Side-chain changes in a minibinder against an HDOD domain protein

The target is an HDOD domain protein from Gammaproteobacteria.

Target sequence: MSWFKRSGKKDSAPPSAAPQADASPAAPASAGNPVETTAGDLETLKSLAERKPPDALADLFLVMEEHLNELELEDIRALVATLRQPPPLVERLSSGLDDPEELREAILSSPTLSADVLRVVNSAAFALNSPISSIEHAVAYLGTTMVRGLVLQSAVGQVMAFETDVQKAAYMRIWRSSYVASAAAQAYARALNVEHPSVHATRALLVNIGDLALISARPELSVIYAPKTDLLGRVEAQQEEIMANSAVLSSLLVRQWSLPDDLCDSLRHSLTPLTWAPEGNERSADKQREDLVVYLACRIGDAVAYGGLKDVADFDLLAQESADFFYLPDYLRRLELGGLLQVMADRSHGRRVQQIIDTFGG

Starting binder: MESIDELIAKYDRIFAEYDEVLRGGPPDKELQDRLYDQLMAIRKALKDIFPALGSDKDNPDRQELRAFFDLYDIGVKD

Predicted starting complex, target first:
Amino acid sequence: MSWFKRSGKKDSAPPSAAPQADASPAAPASAGNPVETTAGDLETLKSLAERKPPDALADLFLVMEEHLNELELEDIRALVATLRQPPPLVERLSSGLDDPEELREAILSSPTLSADVLRVVNSAAFALNSPISSIEHAVAYLGTTMVRGLVLQSAVGQVMAFETDVQKAAYMRIWRSSYVASAAAQAYARALNVEHPSVHATRALLVNIGDLALISARPELSVIYAPKTDLLGRVEAQQEEIMANSAVLSSLLVRQWSLPDDLCDSLRHSLTPLTWAPEGNERSADKQREDLVVYLACRIGDAVAYGGLKDVADFDLLAQESADFFYLPDYLRRLELGGLLQVMADRSHGRRVQQIIDTFGG
Amino acid sequence: MESIDELIAKYDRIFAEYDEVLRGGPPDKELQDRLYDQLMAIRKALKDIFPALGSDKDNPDRQELRAFFDLYDIGVKD
């Protein structure tokens, strides 16, 4: 598969129709073909990429694991050191490469796991009026990727405790963001026609596991995850309180659990699109595309969980004024990913995300 | 035998009713199970059709089925 280069080309015809203007309806590429950036969107991305970052973003130094000395690393590792290794299925399932039938059989062979998954899916977080009656129903309704996420959440719940009302509210908000992000990442990956969309969905689902570890270990920091907060503000608060951030915690935790190296790498870099100007980003273009898919998906998750977004089609990345979105137009332009701007409004991609949003009662 | 388009449209309608039972209507396990069985029957029919379309990724019917399986997160082998 190859991307069309749009720089300097305004009249390239798509396989089905020429995009002459930014009139609705924009016609994204059909299934199996990568989406393309419209000429109108490309011009907007170029204009937005010429802005200067706001002071709050420009002044933030993103702490990465390599910036911590041995004492600081020991403190951060202590936050996750008491977490037990998850049940055996977590190692296999965290790649996102499992066979759906194999997943179903593994869950059904464990009455305890089956009960835990059903308990979570039937919890108030999913806002169902009628209980899902079996694992088979859960898979049919939510899909394989989301049920894999429920297994992973159950495993996390076995090793972390959330006792106070503020912790529980933060716990629920973080998972709501993560489930929506997982669905959005899958939608983005499918629109890009990548080989394993469920791998990206699993990465997005687990981005926030360090946040869960933090509020479990430090309940008073649950206030960081209040409604209407943005990502930049939460990262600032984390770095003020622990001299690190949730990405450092997430990558250390999954490494402690011996989960796949690619997952650990994705989580380690999950905050780089927030603060790293694209010009100075040294990761390969392919890795930056993967990081961006996860980051964008997480922004939709946060829009739902923290911002109250109810209809995913109303998500307008280019209209966002938050610093969380500042570098994204330039990343989308440089990485030739502007076609992602249309994905959430497209019924073939956004409908599934909307179902997950609706399930959470958003 | 119903066409691919007809089976997909039928699946969409039944899924919408299944969603309504789970989120909006009064609890009804018998209806929930019946709708599930109907959904699985349609899935089976579409899964049986998919290999018969061959491996040509440019085949419109194959593309339509792939989009359907992706929309509902149904695992199939290419």

All structures and binding outcomes here are computed predictions, not measurements.

The first candidate, p.Asp19Trp, replaced a helix 1 aspartate that hydrogen-bonded to and packed against the target's Tyr141. Modeling suggested that the binder lost much of its affinity, so the starting design remained the baseline. No reliable pose emerged. Tryptophan may be too bulky here, and it cannot accept a hydrogen bond as aspartate does.

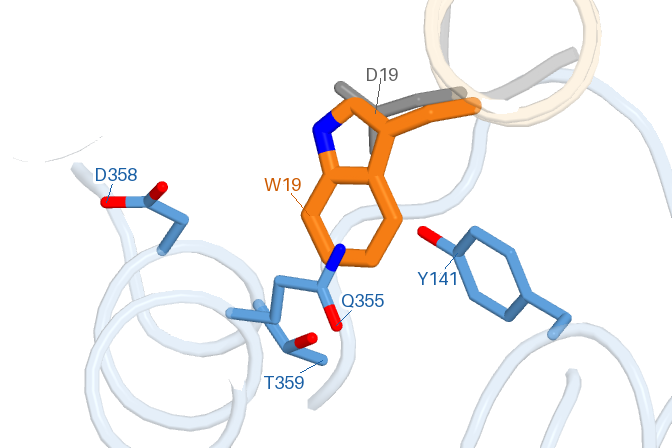
The p.Asp19Trp site near target Tyr141 and Gln355, with the old side chain gray, the new one orange and target residues blue. Only one of the repeated predictions is pictured each time, with dashes for its possible hydrogen bonds; the text follows the consensus of the predictions, so the two can differ.

In helix 2, p.Tyr36Leu replaced a ring lying against target Glu136, His137 and Ala140. This candidate was predicted to outperform the baseline and took its place. Leucine kept the Glu136 and His137 contacts, and binder Tyr18 now packed on His137 too, although binder Gln32 lost hydrogen bonds. A smaller hydrophobic side chain may let the helices settle better around the histidine.

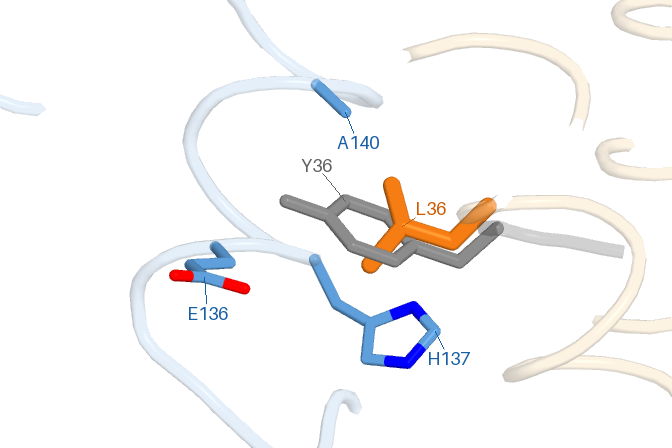
The p.Tyr36Leu change beside target Glu136, His137 and Ala140.

The change p.Pro27Arg removed a loop proline resting on target Ser130. Modeled in complex, the variant seemed a weaker binder and was dropped. Arginine only grazed Ser130 and the pose shifted, perhaps because proline's rigidity had held the loop in place.

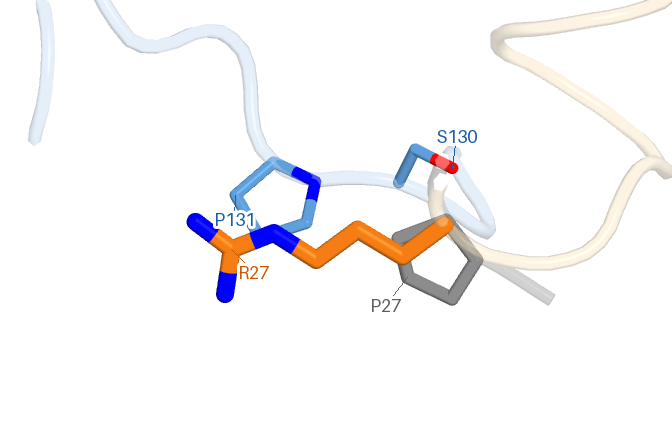
The p.Pro27Arg change near target Ser130 and Pro131, with the old binder overlaid on the new pose.

Next came p.Tyr18Phe/p.Leu22Ile/p.Gly24Asp in helix 1. Tyr18 had hydrogen-bonded to target His137, Leu22 had packed on target Tyr141, and Gly24 had brushed target Asn129. The combination was predicted to be highly detrimental to binding and was discarded. In a shifted pose, isoleucine gained contacts with target Leu128 and Ile132, but phenylalanine, lacking a hydroxyl, lost the hydrogen bonds to His137. That loss may have mattered, though no change was tested alone.

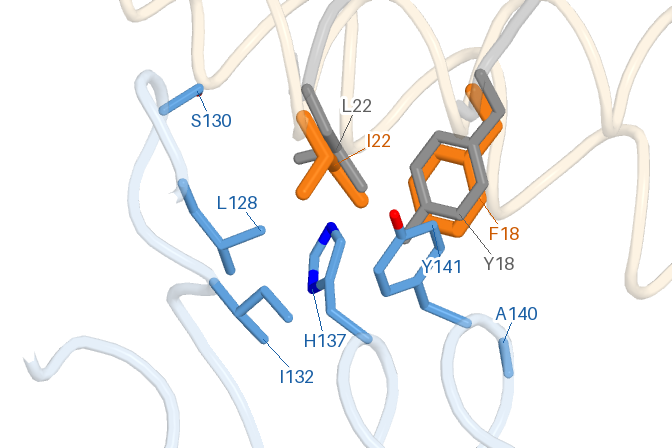
The p.Tyr18Phe and p.Leu22Ile changes among target Leu128, Ile132, His137 and Tyr141.

The candidate p.Leu22Phe/p.Arg23Lys/p.Asp37Ser also altered Leu22, along with Arg23, whose backbone bonded to target Asn129, and Asp37, which had no stable contact. Predicted affinity increased, making this the new baseline. The pose shifted, with Phe22 nestled among target Leu128, Ser130, Ile132, His137 and Tyr141, and Lys23 forming a salt bridge to target Asp358. Ser37 stayed clear of the target. Fuller packing and the charge pair are both plausible contributors.

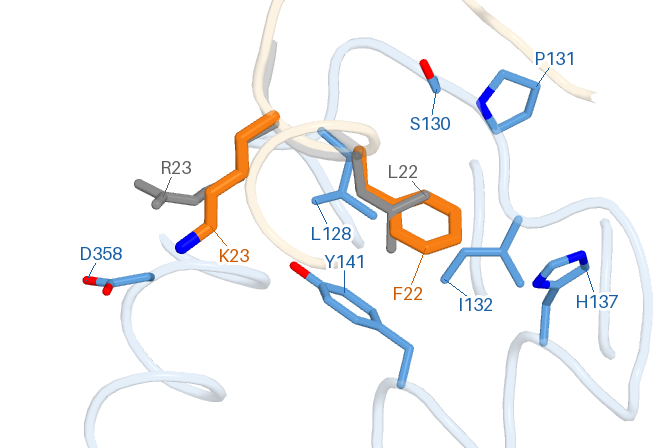
The p.Leu22Phe and p.Arg23Lys changes with target Leu128, Ile132, Tyr141 and Asp358.

In the loop after helix 3, p.Asp73Val replaced an aspartate hydrogen-bonded to the backbone of target Thr144 and Thr145 and the side chains of Thr145 and Gln186. Modeling suggested a large loss of affinity, and the baseline stood. The variant had no dependable pose. Aspartate likely caps the start of a target helix, where exposed backbone NH groups welcome a negative charge that valine cannot supply.

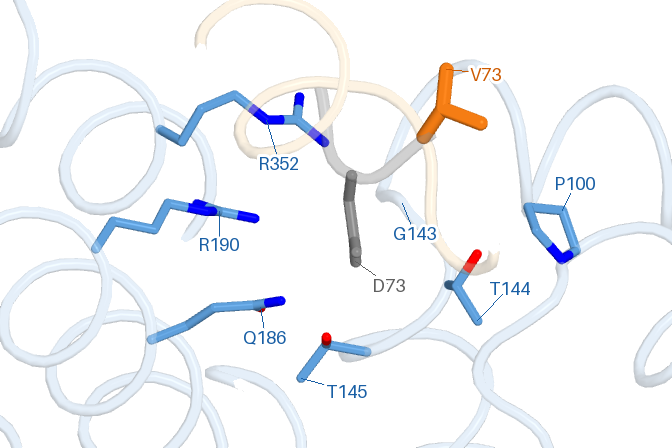
The p.Asp73Val variant laid onto the earlier pose, near target Thr144, Thr145 and Gln186.

With p.Gln32Lys, the change fell on a helix 2 residue now only skimming target Ser130, Pro131, Ser133 and His137. The baseline was predicted to remain the better binder. Lysine hydrogen-bonded to Ser130 and the Pro131 backbone, but binder Val21 and Leu71 each lost a backbone hydrogen bond. Those losses may have outweighed the local gain.

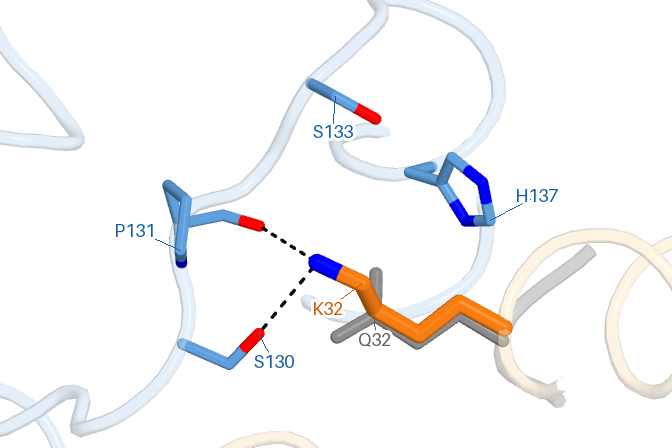
The p.Gln32Lys change beside target Ser130, Pro131, Ser133 and His137.

The candidate p.Arg43Tyr/p.Asp70Ser/p.Leu71Tyr spanned helices 2 and 3. Arg43 had scarcely reached target Ala140, while Asp70 and Leu71 had packed on and backbone-bonded to target Arg190 and Arg352, respectively. The modeled variant appeared to bind less well and was set aside. Tyr43 met target Pro100, Ser70 stayed against Arg190, and Tyr71 lay on target Trp3 and Arg351. The pose shifted and binder Asp12 lost its salt bridge to Arg351, a possible cost.

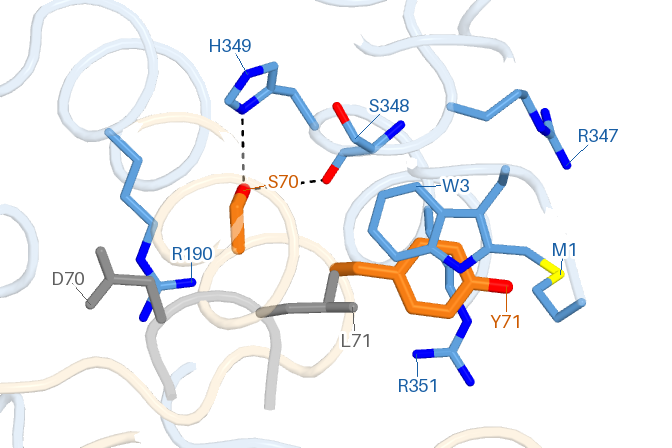
The p.Asp70Ser and p.Leu71Tyr changes near target Trp3, Arg190 and Arg351.

Then p.Leu71Tyr was tried alone, replacing the leucine against target Arg352. It was predicted to harm binding and was not kept. Tyrosine again lay on target Trp3 and Arg351, and the binder's Asp12 salt bridge again disappeared. The larger ring seemed sufficient to push the binder out of position.

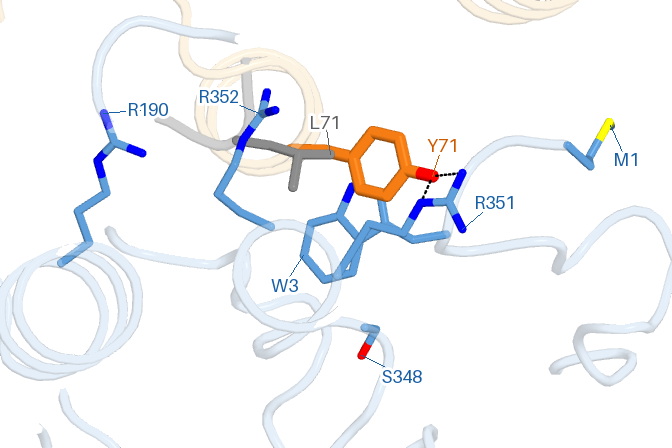
The p.Leu71Tyr change among target Trp3, Arg351 and Arg352.

In p.Pro27Gln/p.Leu36Thr/p.Gln63Ser, the outgoing residues had touched target Ser130, the Glu136 and His137 pair, and Ala31, respectively. Predicted affinity fell far below the baseline, which stayed. Gln27 and Thr36 kept their neighbors, but Ser63 lost contact and binder Tyr18 let go of His137. As with p.Tyr18Phe, a lost histidine bond accompanied a steep drop, though the responsible change was unclear.

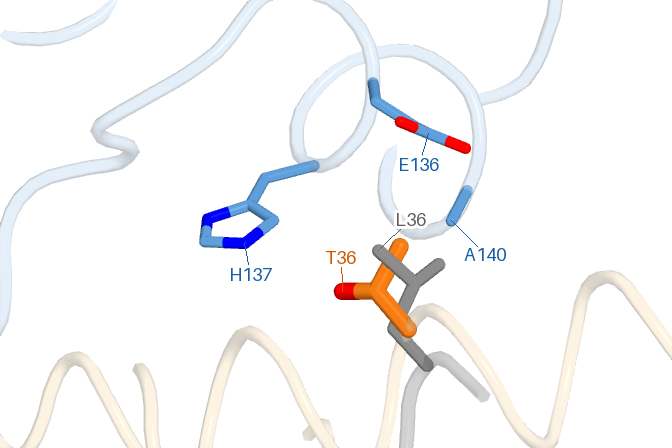
The p.Leu36Thr change beside target Glu136, His137 and Ala140.

The candidate p.Phe15Val/p.Gly24Asp/p.Gln32Leu replaced a helix 1 ring packed on target Tyr141 and Gln355, plus two residues with glancing contacts. Modeling suggested much weaker binding, so it was dropped. No trustworthy pose was found. Valine might leave a gap where the ring sat, but the other changes could also be responsible.

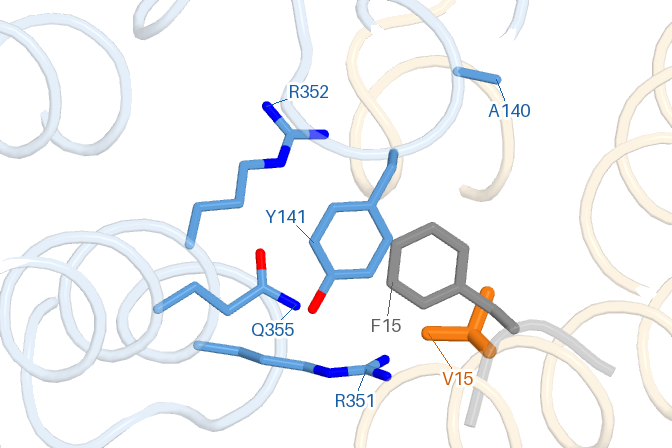
The p.Phe15Val site near target Tyr141 and Gln355.

With p.Asp12Glu/p.Gln32Arg/p.Arg43Gln, the changes covered the helix 1 aspartate paired with target Arg351 and two lightly engaged helix 2 residues. The baseline was predicted to bind far better and was retained. Arg32 bonded to the target's Pro131 backbone and Gln43 grazed its Pro100, but Glu12 made no lasting contact, and binder Phe15 and Phe22 lost some packing. The salt bridge may depend on side-chain length as well as charge.

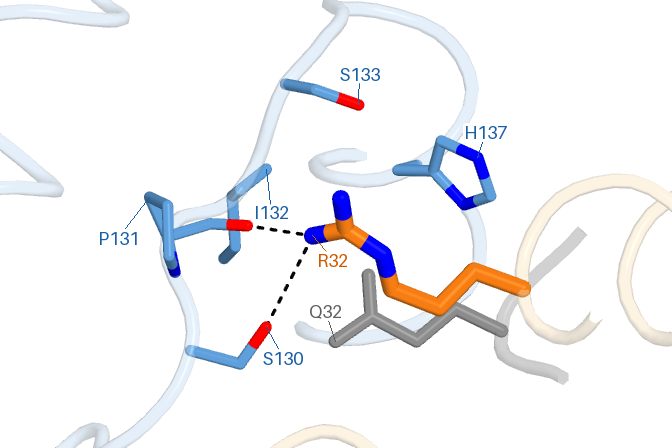
The p.Gln32Arg change near target Ser130, Pro131 and His137.

The candidate p.Arg43Tyr/p.Ala67Trp/p.Asp70Ser revisited Arg43, near target Ala140, and Asp70, against target Arg190, adding a helix 3 alanine with no consistent contact. In the modeled complex it appeared a stronger binder and became the baseline. The pose shifted, and Trp67 packed against target Pro28, Arg190, Ser348 and His349. Tyr43 hydrogen-bonded to target Asp99, and Ser70 to Gln186 and Arg190. Tryptophan plausibly filled unused space, but the earlier candidate with Tyr43 and Ser70 also carried Tyr71, so credit cannot be assigned.

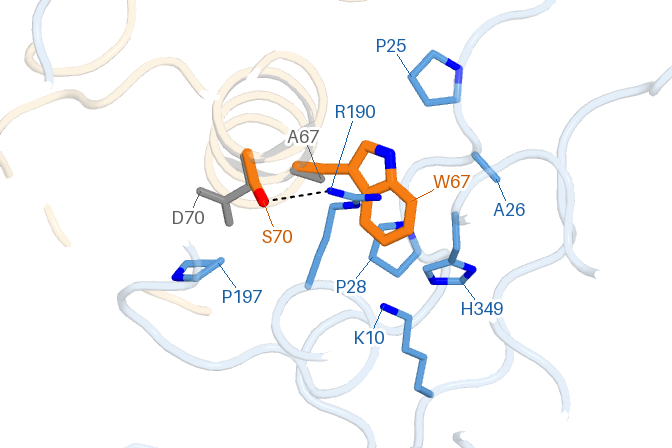
The p.Ala67Trp and p.Asp70Ser changes near target Pro28, Arg190 and His349, with the old binder overlaid on the new pose.

The change p.Leu71Val shortened a residue now packed on target Arg190 and Arg352. It was predicted to weaken binding and was not adopted. Valine kept the backbone bond to Arg352 but lost the packing, and the pose shifted. With tyrosine also disfavored, this position seemed to suit leucine's size and shape.

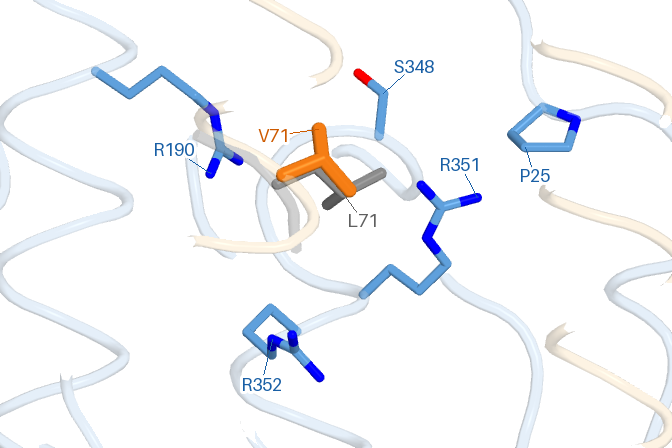
The p.Leu71Val change near target Arg190 and Arg352.

The best design carried p.Leu22Phe/p.Arg23Lys/p.Tyr36Leu/p.Asp37Ser/p.Arg43Tyr/p.Ala67Trp/p.Asp70Ser. It had a confidently modeled interface and was predicted to bind far better than the starting design.

Final binder: MESIDELIAKYDRIFAEYDEVFKGGPPDKELQDRLLSQLMAIYKALKDIFPALGSDKDNPDRQELRWFFSLYDIGVKD

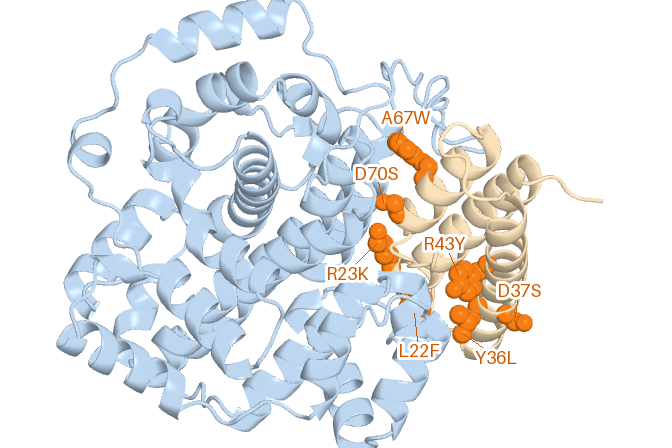
The final complex, with the target pale blue, the binder pale orange and side chains that differ from the start as orange spheres.

Around the target's His137 and Tyr141, the predictions favor a binder with aromatic Phe15 and Phe22, hydrogen-bonding Tyr18 and Asp19, and a compact Leu36. Near the target's Arg190 and Arg352, they favor Leu71 and, as a group, Trp67 and Ser70 with the more distant Tyr43. Binder Asp73 appears to anchor the complex at target Thr144 and Thr145, while Asp12 and Lys23 pair with target Arg351 and Asp358. The predictions argue against replacing Asp19 or Asp73 with hydrophobic residues, resizing Leu71, or putting long positive side chains at binder positions 27 and 32.